# Binder Mutations at a Strand-and-Loop Face of Ferrous Iron Transport Protein A

## The starting design and how it sits

The target is ferrous iron transport protein A from Eubacteriales, a small protein associated with bacterial iron uptake. The binder is a nanobody, numbered sequentially along the chain shown. All structures and binding effects described here are computed predictions; none has been measured.

Target sequence: MSVKYLSFLKPGQTGTVKEILPCGEMRRRLLDIGLIPDTGVECVGKSPAGDPKAYMIRGAVIAIRSEDCRNILLY

Starting binder sequence: QVQLVETGGGLVQAGGSLRLSCATSGFTGSDYLRGWYRQAPGKERELVASIHNGGDINYADSVKGRFTISRDNAKNTISLEMNSLKPDDTAVYYCNIFDFDIGLSPNWGQGTQVTVSS

The two are predicted to dock like this:
């Protein structure tokens, strides 16, 4: 079963970035930290409200709010 | 400065058990995630288990039912009880504390080696 959007990953689930759709200035920041097509990602946890979620990307853990990158597609 | 010290690694036969411990100091966040991660040679670091300061716990599918994360808030420690160990569990295990208010945590410690022989 595949998850189509980064923001849909639950803690413990992994995905591979397919495409990064326009999401304003946050897109450039995410690309700078290595969130690019074919990059592996893993959700490692979430804040109590369910947002933001923490993701493992290229060995770093980063918090991403769903409103900031709802349009990051996974294979 | 936040300091994290992992202990408890070692060599164990398949089917055996180990308990890892992680002591933290210097941390003052209010919305944070503590966790265990592991990295085998030639592989990317992956989540093993995480526990939010509010109590929410998550496990990687590969360890569910075998590993248990716990915390002792009075001692500022988290532990990982590892049972029914398999050779595939061989890796360096790292603890980390991630502050959601800061939003980025790129620094990792030395870790503790766990080696499971068949």
């Amino acid at each position: 079963m595949s998850v189509k959007y980064l923001s849909f990953l639950k803690p413990g689930q992994t995905g591979t970035v397919k495409e990064i759709l326009p999401c304003g200035e946050m897109r450039r920041r995410l690309l700078d930290i290595g969130l690019i097509p074919d990059t592996g990602v893993e959700c490692v946890g979430k804040s109590p409200a369910g947002d933001p979620k923490a993701y493992m990307i290229r060995g770093a853990v980063i918090a991403i709010r769903s409103e900031d990158c709802r349009n990051i597609l996974l294979y | 400065q936040v300091q994290l010290v992992e202990t408890g690694g070692g060599l164990v036969q398949a089917g055996g058990s180990l308990r890892l411990s992680c002591a933290t100091s210097g941390f003052t966040g209010s919305d944070y995630l503590r966790g265990w991660y592991r990295q085998a040679p030639g592989k990317e670091r992956e989540l093993v288990a995480s526990i939010h300061n509010g109590g929410d716990i998550n496990y990687a599918d590969s360890v569910k039912g075998r590993f248990t994360i716990s915390r002792d808030n009075a001692k500022n420690t988290i532990s990982l009880e590892m049972n029914s160990l398999k050779p595939d569990d061989t890796a360096v295990y790292y603890c980390n504390i991630f502050d959601f208010d800061i939003g980025l945590s790129p620094n990792w410690g030395q870790g503790t080696q766990v080696t499971v022989s068949s």

In the modelled complex, CDR3 does much of the work. Binder F98 sits against target A54, V61, I62 and A63, while F100 covers K46, S47, P52, K53 and A54. Beside them, L104 meets I62, and the backbones of G103 and S105 hydrogen-bond with those of A63 and V61. CDR1 contributes L33, against V44 and G45, and D31, hydrogen-bonded to S47. In CDR2, S50 hydrogen-bonds to the backbone of V44, H52 rests on P48 and N58 on P11. Framework residues Y37, R45, L47 and W108 complete the interface around V44 and M56.

## F100K, G103E and S105A

The first candidate changes three CDR3 residues: F100, which covers the K46–A54 surface, and G103 and S105, which pair with the target through their backbones. The effect of the three mutations on binding is predicted to be strongly detrimental, and the starting design remains the running best. The model cannot place this candidate reliably, so its new contacts are unknown. One likely factor is the loss of the aromatic ring at 100, though the trio cannot be separated.

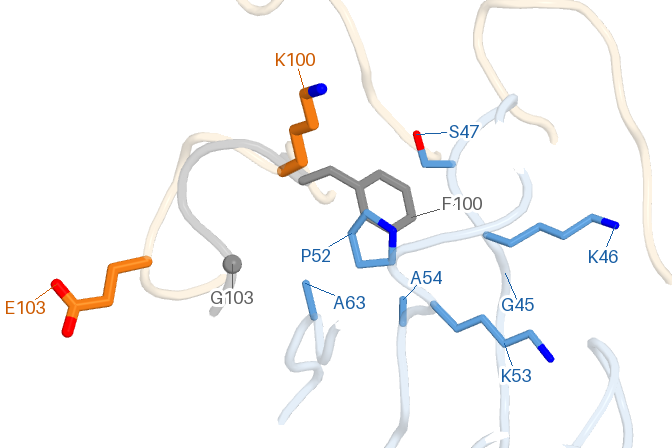
Binder mutations F100K and G103E near target K46, S47, P52, K53, A54 and A63, laid onto the earlier pose; old side chains are gray, new ones orange and target residues blue. Only one of the repeated predictions is pictured each time, with dashes for its possible hydrogen bonds; the text follows the consensus of the predictions, so the two can differ.

## D56I, F100D and G103F

This candidate alters F100 and G103 again, and adds D56 in CDR2, which has only marginal contact with target K46. Together the mutations seem to diminish predicted affinity greatly, and the running best is unchanged. Again no dependable pose emerges. Aspartate is small and charged where phenylalanine offered a broad nonpolar surface, which may contribute.

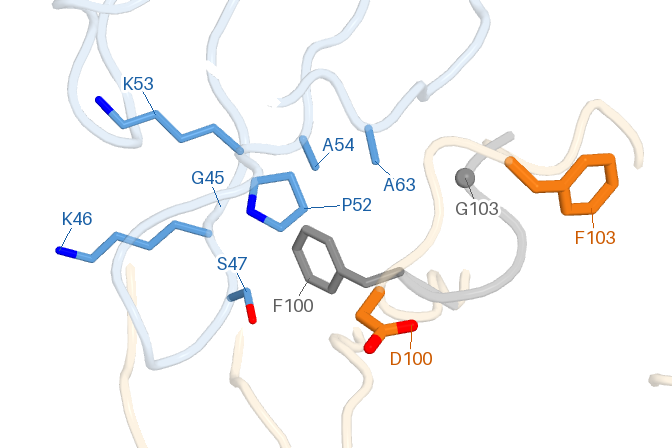
Binder mutations F100D and G103F near target K46, S47, P52, K53, A54 and A63, laid onto the earlier pose.

## N58M

N58, in CDR2, rests on target P11. Here it alone becomes methionine. With N58M in place, the binder is predicted to underperform the running best, which keeps N58. M58 still touches P11 and reaches G12, but L33 loses its contact with G45. The larger, less polar side chain apparently gains too little to offset what is lost.

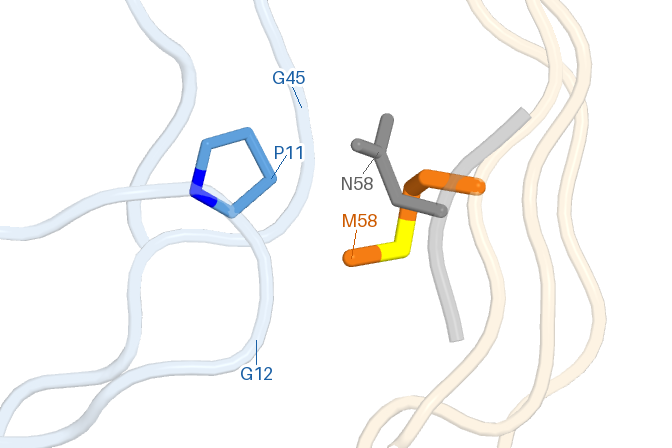
Binder mutation N58M with target P11, G12 and G45.

## N58M and G103P

The same CDR2 mutation now comes with proline at G103, whose backbone hydrogen-bonds with that of target A63. Relative to the running best, this candidate probably binds worse, according to the model, and is not carried forward. Its pose is uncertain. N58M is already predicted to be unfavorable alone, so the contribution of G103P stays unclear.

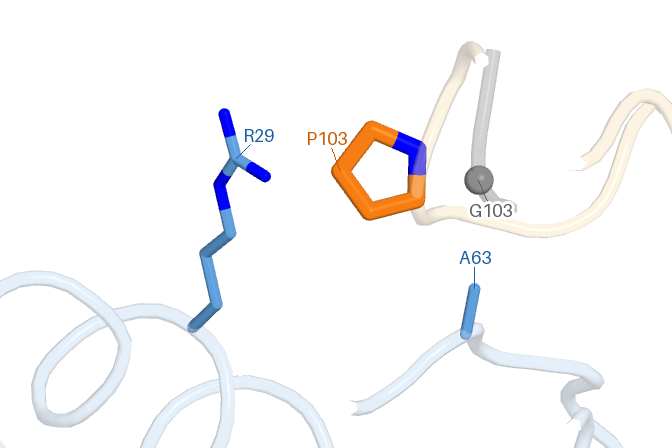
Binder mutation G103P with target R29 and A63.

## D31N and L104F

D31 in CDR1 hydrogen-bonds to target S47; L104 in CDR3 sits against I62. The candidate replaces them with asparagine and phenylalanine. As for D31N with L104F, the binder is expected to end up binding better, and it becomes the running best. N31 only grazes S47 and P48, whereas F104 covers A60 as well as I62. The larger aromatic side chain plausibly helps, but the two mutations are not tested apart.

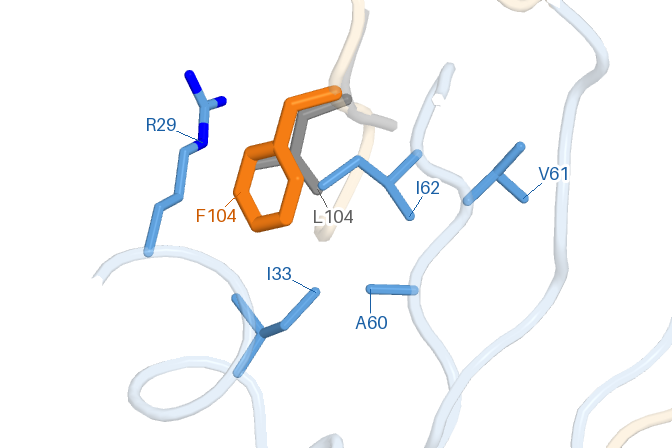
Binder mutation L104F with target R29, I33, A60, V61 and I62.

## N31S, L33I and F100E

Two CDR1 residues change here: N31, at the edge of S47 and P48, and L33, against V44 and G45. F100, now also touching A63, becomes glutamate. The effect of this set on binding is predicted to be strongly detrimental, so the running best stands. No trustworthy new contacts can be read. Glutamate could in principle attract the nearby lysines K46 and K53, but that evidently does not rescue the candidate; loss of the aromatic surface may matter more.

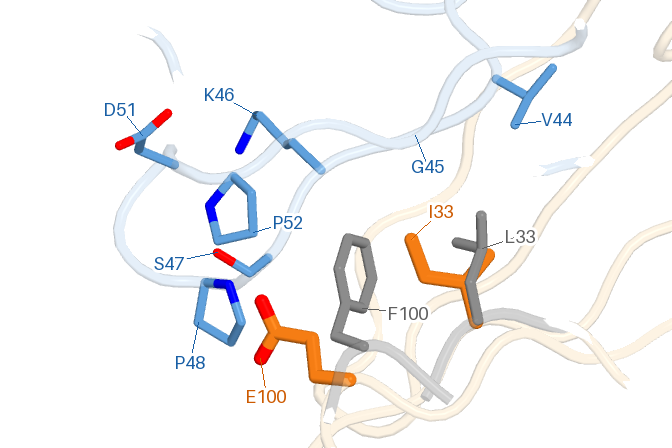
Binder mutations F100E and L33I near target V44, G45, K46, S47, P48 and P52, laid onto the earlier pose.

## N58H, F98V and F104I

This candidate trims two CDR3 aromatics, F98 over A54, V61, I62 and A63, and F104 over A60 and I62, while N58 on P11 becomes histidine. Together the mutations seem to leave predicted affinity intact, and the running best is kept. V98 retains only V61, and I104 hardly reaches it. In return, H58 hydrogen-bonds to the backbone of P11 and touches G12, while Y37 and S105 gain contact with V61. These gains may offset the lost nonpolar surface.

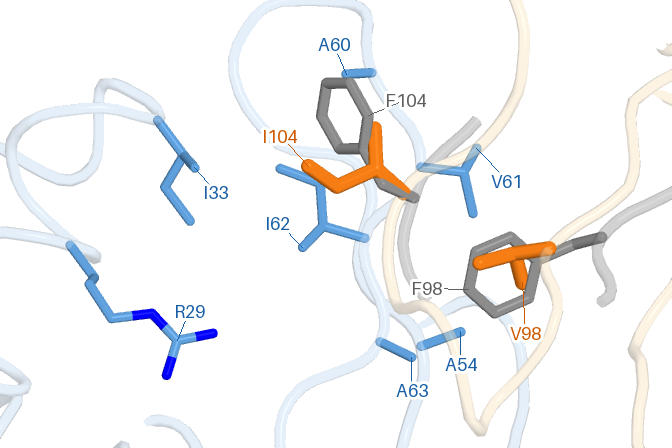
Binder mutations F98V and F104I with target I33, A54, A60, V61, I62 and A63.

## S105G

S105 in CDR3 holds target V61 through a hydrogen bond between backbones. Glycine removes its side chain. With S105G in place, the binder appears, in the prediction, to match the running best, which retains serine. The hydrogen bond persists, consistent with an interaction that does not depend on the side chain.

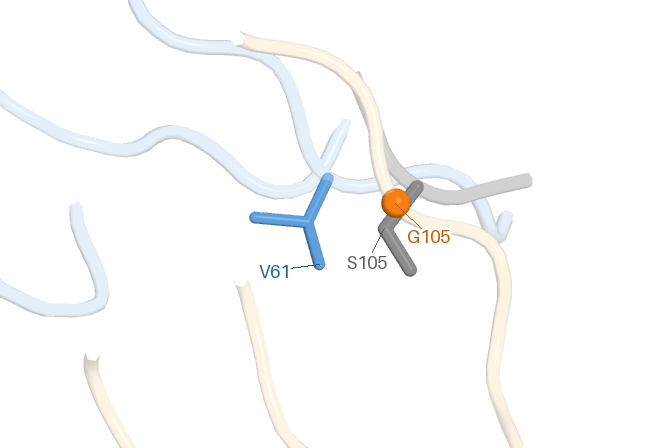
Binder mutation S105G with target V61.

## P106S

P106, near the end of CDR3, has slight contact with target G59 and A60. The single mutation puts serine there. Relative to the running best, P106S probably binds better by the model's estimate, and it is carried forward. S106 settles against A60. A small polar side chain seems to suit this spot, although so modest a change in contacts explains the gain only partly.

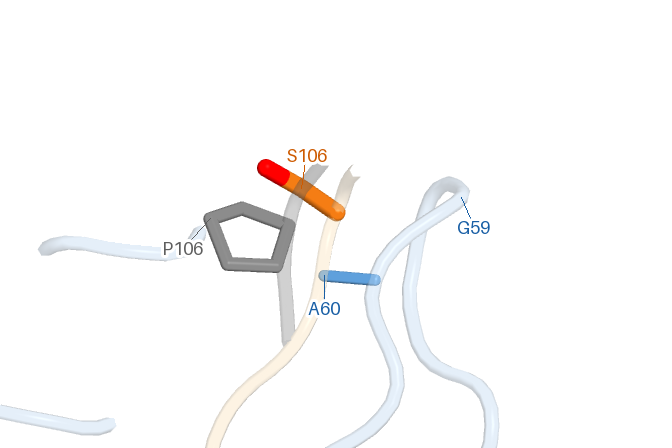
Binder mutation P106S with target G59 and A60.

## D56M, F100A and F104I

F100 now covers K46, S47, P52, A54 and A63, and F104 rests on A60; both shrink here, while D56, at the margin of K46, becomes methionine. As for this trio, the binder is predicted to end up binding far worse, and the running best remains. The pose is not reliable. Replacing two aromatics with smaller side chains removes much nonpolar surface, a probable but unseparated cause.

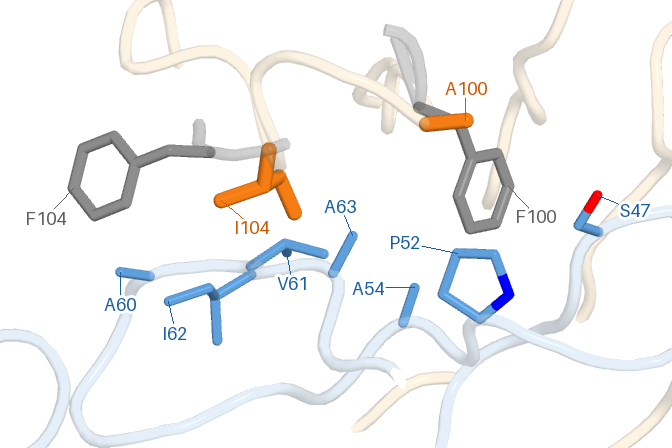
Binder mutations F100A and F104I near target S47, P52, A54, A60, I62 and A63, laid onto the earlier pose.

## F98I and F100Y

Both CDR3 phenylalanines over the target's central surface change: F98 on A54, V61, I62 and A63 to isoleucine, and F100 to tyrosine. The effect of the pair on binding is predicted to be detrimental, and neither is kept. Y100 preserves the old contacts and adds K53 and a hydrogen bond to the backbone of K46. I98 loses A54, and S106 loses A60. The contacts alone do not settle why the candidate falls behind.

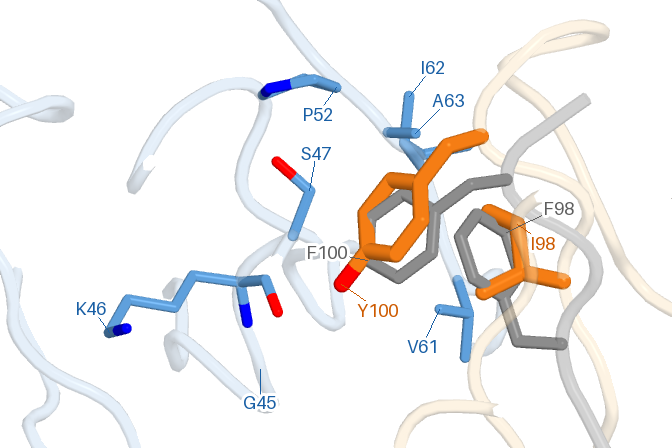
Binder mutations F100Y and F98I with target K46, S47, P52, V61, I62 and A63.

## D56E and G103S

D56 lengthens to glutamate beside target K46, and G103, paired by backbone with A63, gains a serine side chain. Together, D56E and G103S seem to diminish predicted affinity, so the running best is unchanged. Yet E56 forms a salt bridge with K46, and the backbone hydrogen bond at 103 survives. The contacts do not explain the loss; a new salt bridge is evidently no guarantee of a gain.

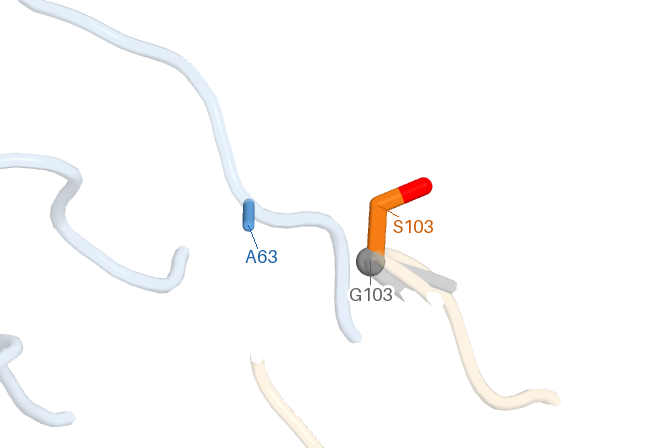
Binder mutation G103S with target A63.

## N31L, F100R and F104D

This candidate places leucine at N31, by S47 and P48, arginine at F100 and aspartate at F104, which rests on A60. With these mutations in place, the binder is predicted to underperform the running best by a wide margin, and none is retained. No firm contacts can be assigned. Two aromatics give way to charged side chains in a largely nonpolar area, a plausible source of the loss.

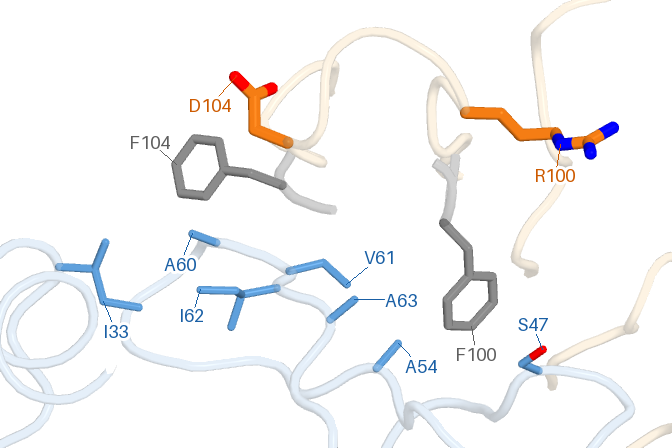
Binder mutations F100R and F104D near target I33, S47, A54, A60, I62 and A63, laid onto the earlier pose.

## F100N

Now F100, over K46, S47, P52, A54 and A63, changes alone, to asparagine. Relative to the running best, F100N probably binds far worse in the model's judgment, and F100 stays. The pose is again unreliable. As the only change, it ties the predicted loss to this position: a small polar side chain is a poor substitute for the aromatic ring.

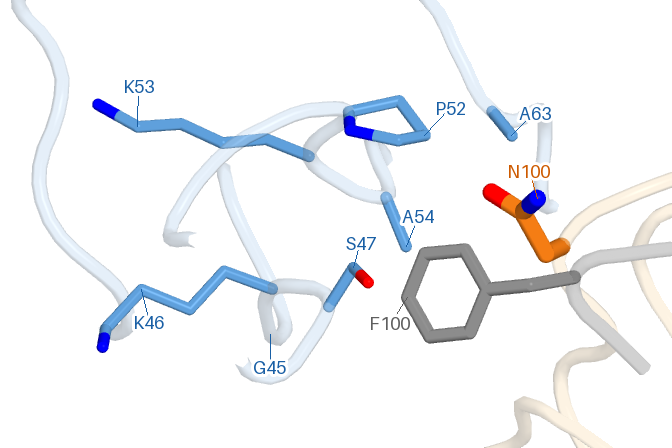
Binder mutation F100N near target K46, S47, P52, K53, A54 and A63, laid onto the earlier pose.

## D56E, F98L and G103P

D56E and G103P return, at the K46 margin and the A63 backbone pairing, joined by F98L over A54, V61, I62 and A63. As for this combination, the binder is expected to end up binding better, and it becomes the running best. L98 keeps all four contacts of F98, and F104 shifts from A60 to M26. P103 gives up the hydrogen bond with A63, and E56 hardly meets K46. Leucine preserves a nonpolar surface, but no single mutation can claim the gain.

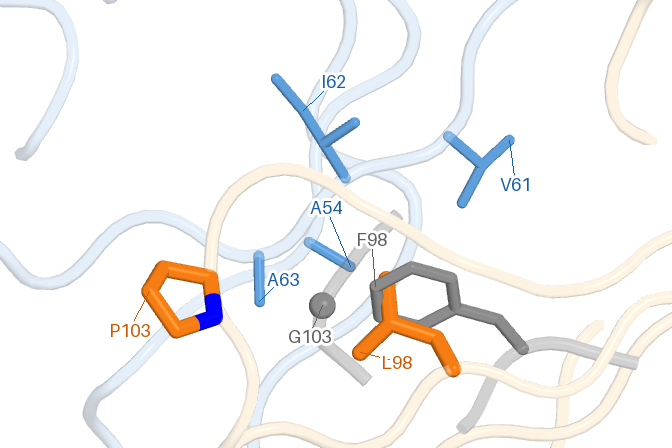
Binder mutations F98L and G103P with target A54, V61, I62 and A63.

## N31H and S106Q

N31 skirts S47 and P48, while S106 now hydrogen-bonds to the backbone of V61. They become histidine and glutamine. The effect of the pair on binding is predicted to be strongly detrimental, and the running best stands. H31 has no lasting contact, but Q106 keeps the hydrogen bond and adds packing on A60 and V61. The visible contacts do not account for so large a loss.

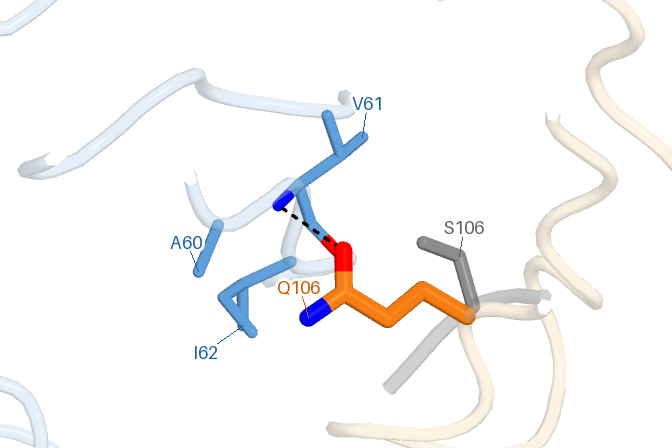
Binder mutation S106Q with target A60, V61 and I62.

## The final design

The best design overall is the D56E, F98L and G103P candidate, which also carries D31N, L104F and P106S. It is predicted to bind far better than the starting design, with a confidently modelled interface. F104 now reaches M26, R29, L30, I33 and I62, and its backbone hydrogen-bonds with that of A63.

Final binder sequence: QVQLVETGGGLVQAGGSLRLSCATSGFTGSNYLRGWYRQAPGKERELVASIHNGGEINYADSVKGRFTISRDNAKNTISLEMNSLKPDDTAVYYCNILDFDIPFSSNWGQGTQVTVSS

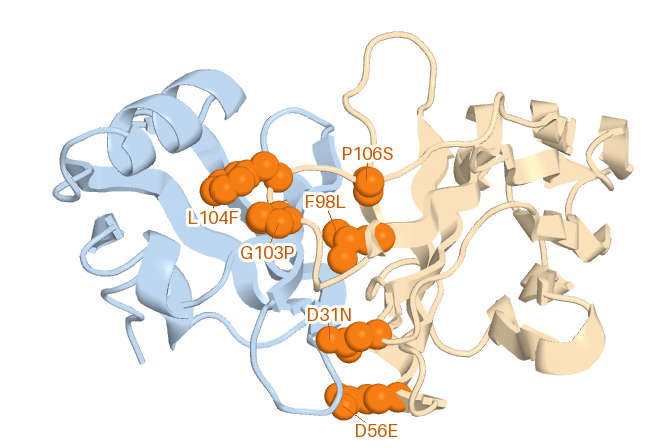
The whole final complex, with the target pale blue, the binder pale orange and side chains that differ from the start shown as orange spheres.

## What this target wants from a binder

The predictions favor a nonpolar CDR3 surface against the target's strands and neighboring loops. Position 100 is the clearest case: phenylalanine is best, asparagine alone is far worse, and every candidate with lysine, arginine, aspartate, glutamate or alanine there is also far worse. Tyrosine appears only in a weaker pair, so its own effect is open.

Position 98 wants a nonpolar side chain over A54, V61, I62 and A63; leucine belongs to the best design, though its share of the gain is unknown. At 104, phenylalanine is favored, isoleucine gives mixed results in combinations, and aspartate appears only in a far worse one. Position 106 favors serine over proline, while glutamine remains doubtful. Position 105 tolerates glycine, provided the backbone hydrogen bond to V61 persists.

At 103, proline occurs in both a better and a worse candidate, so its value depends on context or partners. At 58, asparagine is preferable to methionine, and histidine is tolerated within a combination. At 56, glutamate gives mixed results, and a salt bridge to K46 should not be counted on. L33 and N31 are best left alone, since their later replacements occur only in far worse combinations. Y37, L47, S50, H52 and W108 also support the modelled interface, but substitutions there remain untested.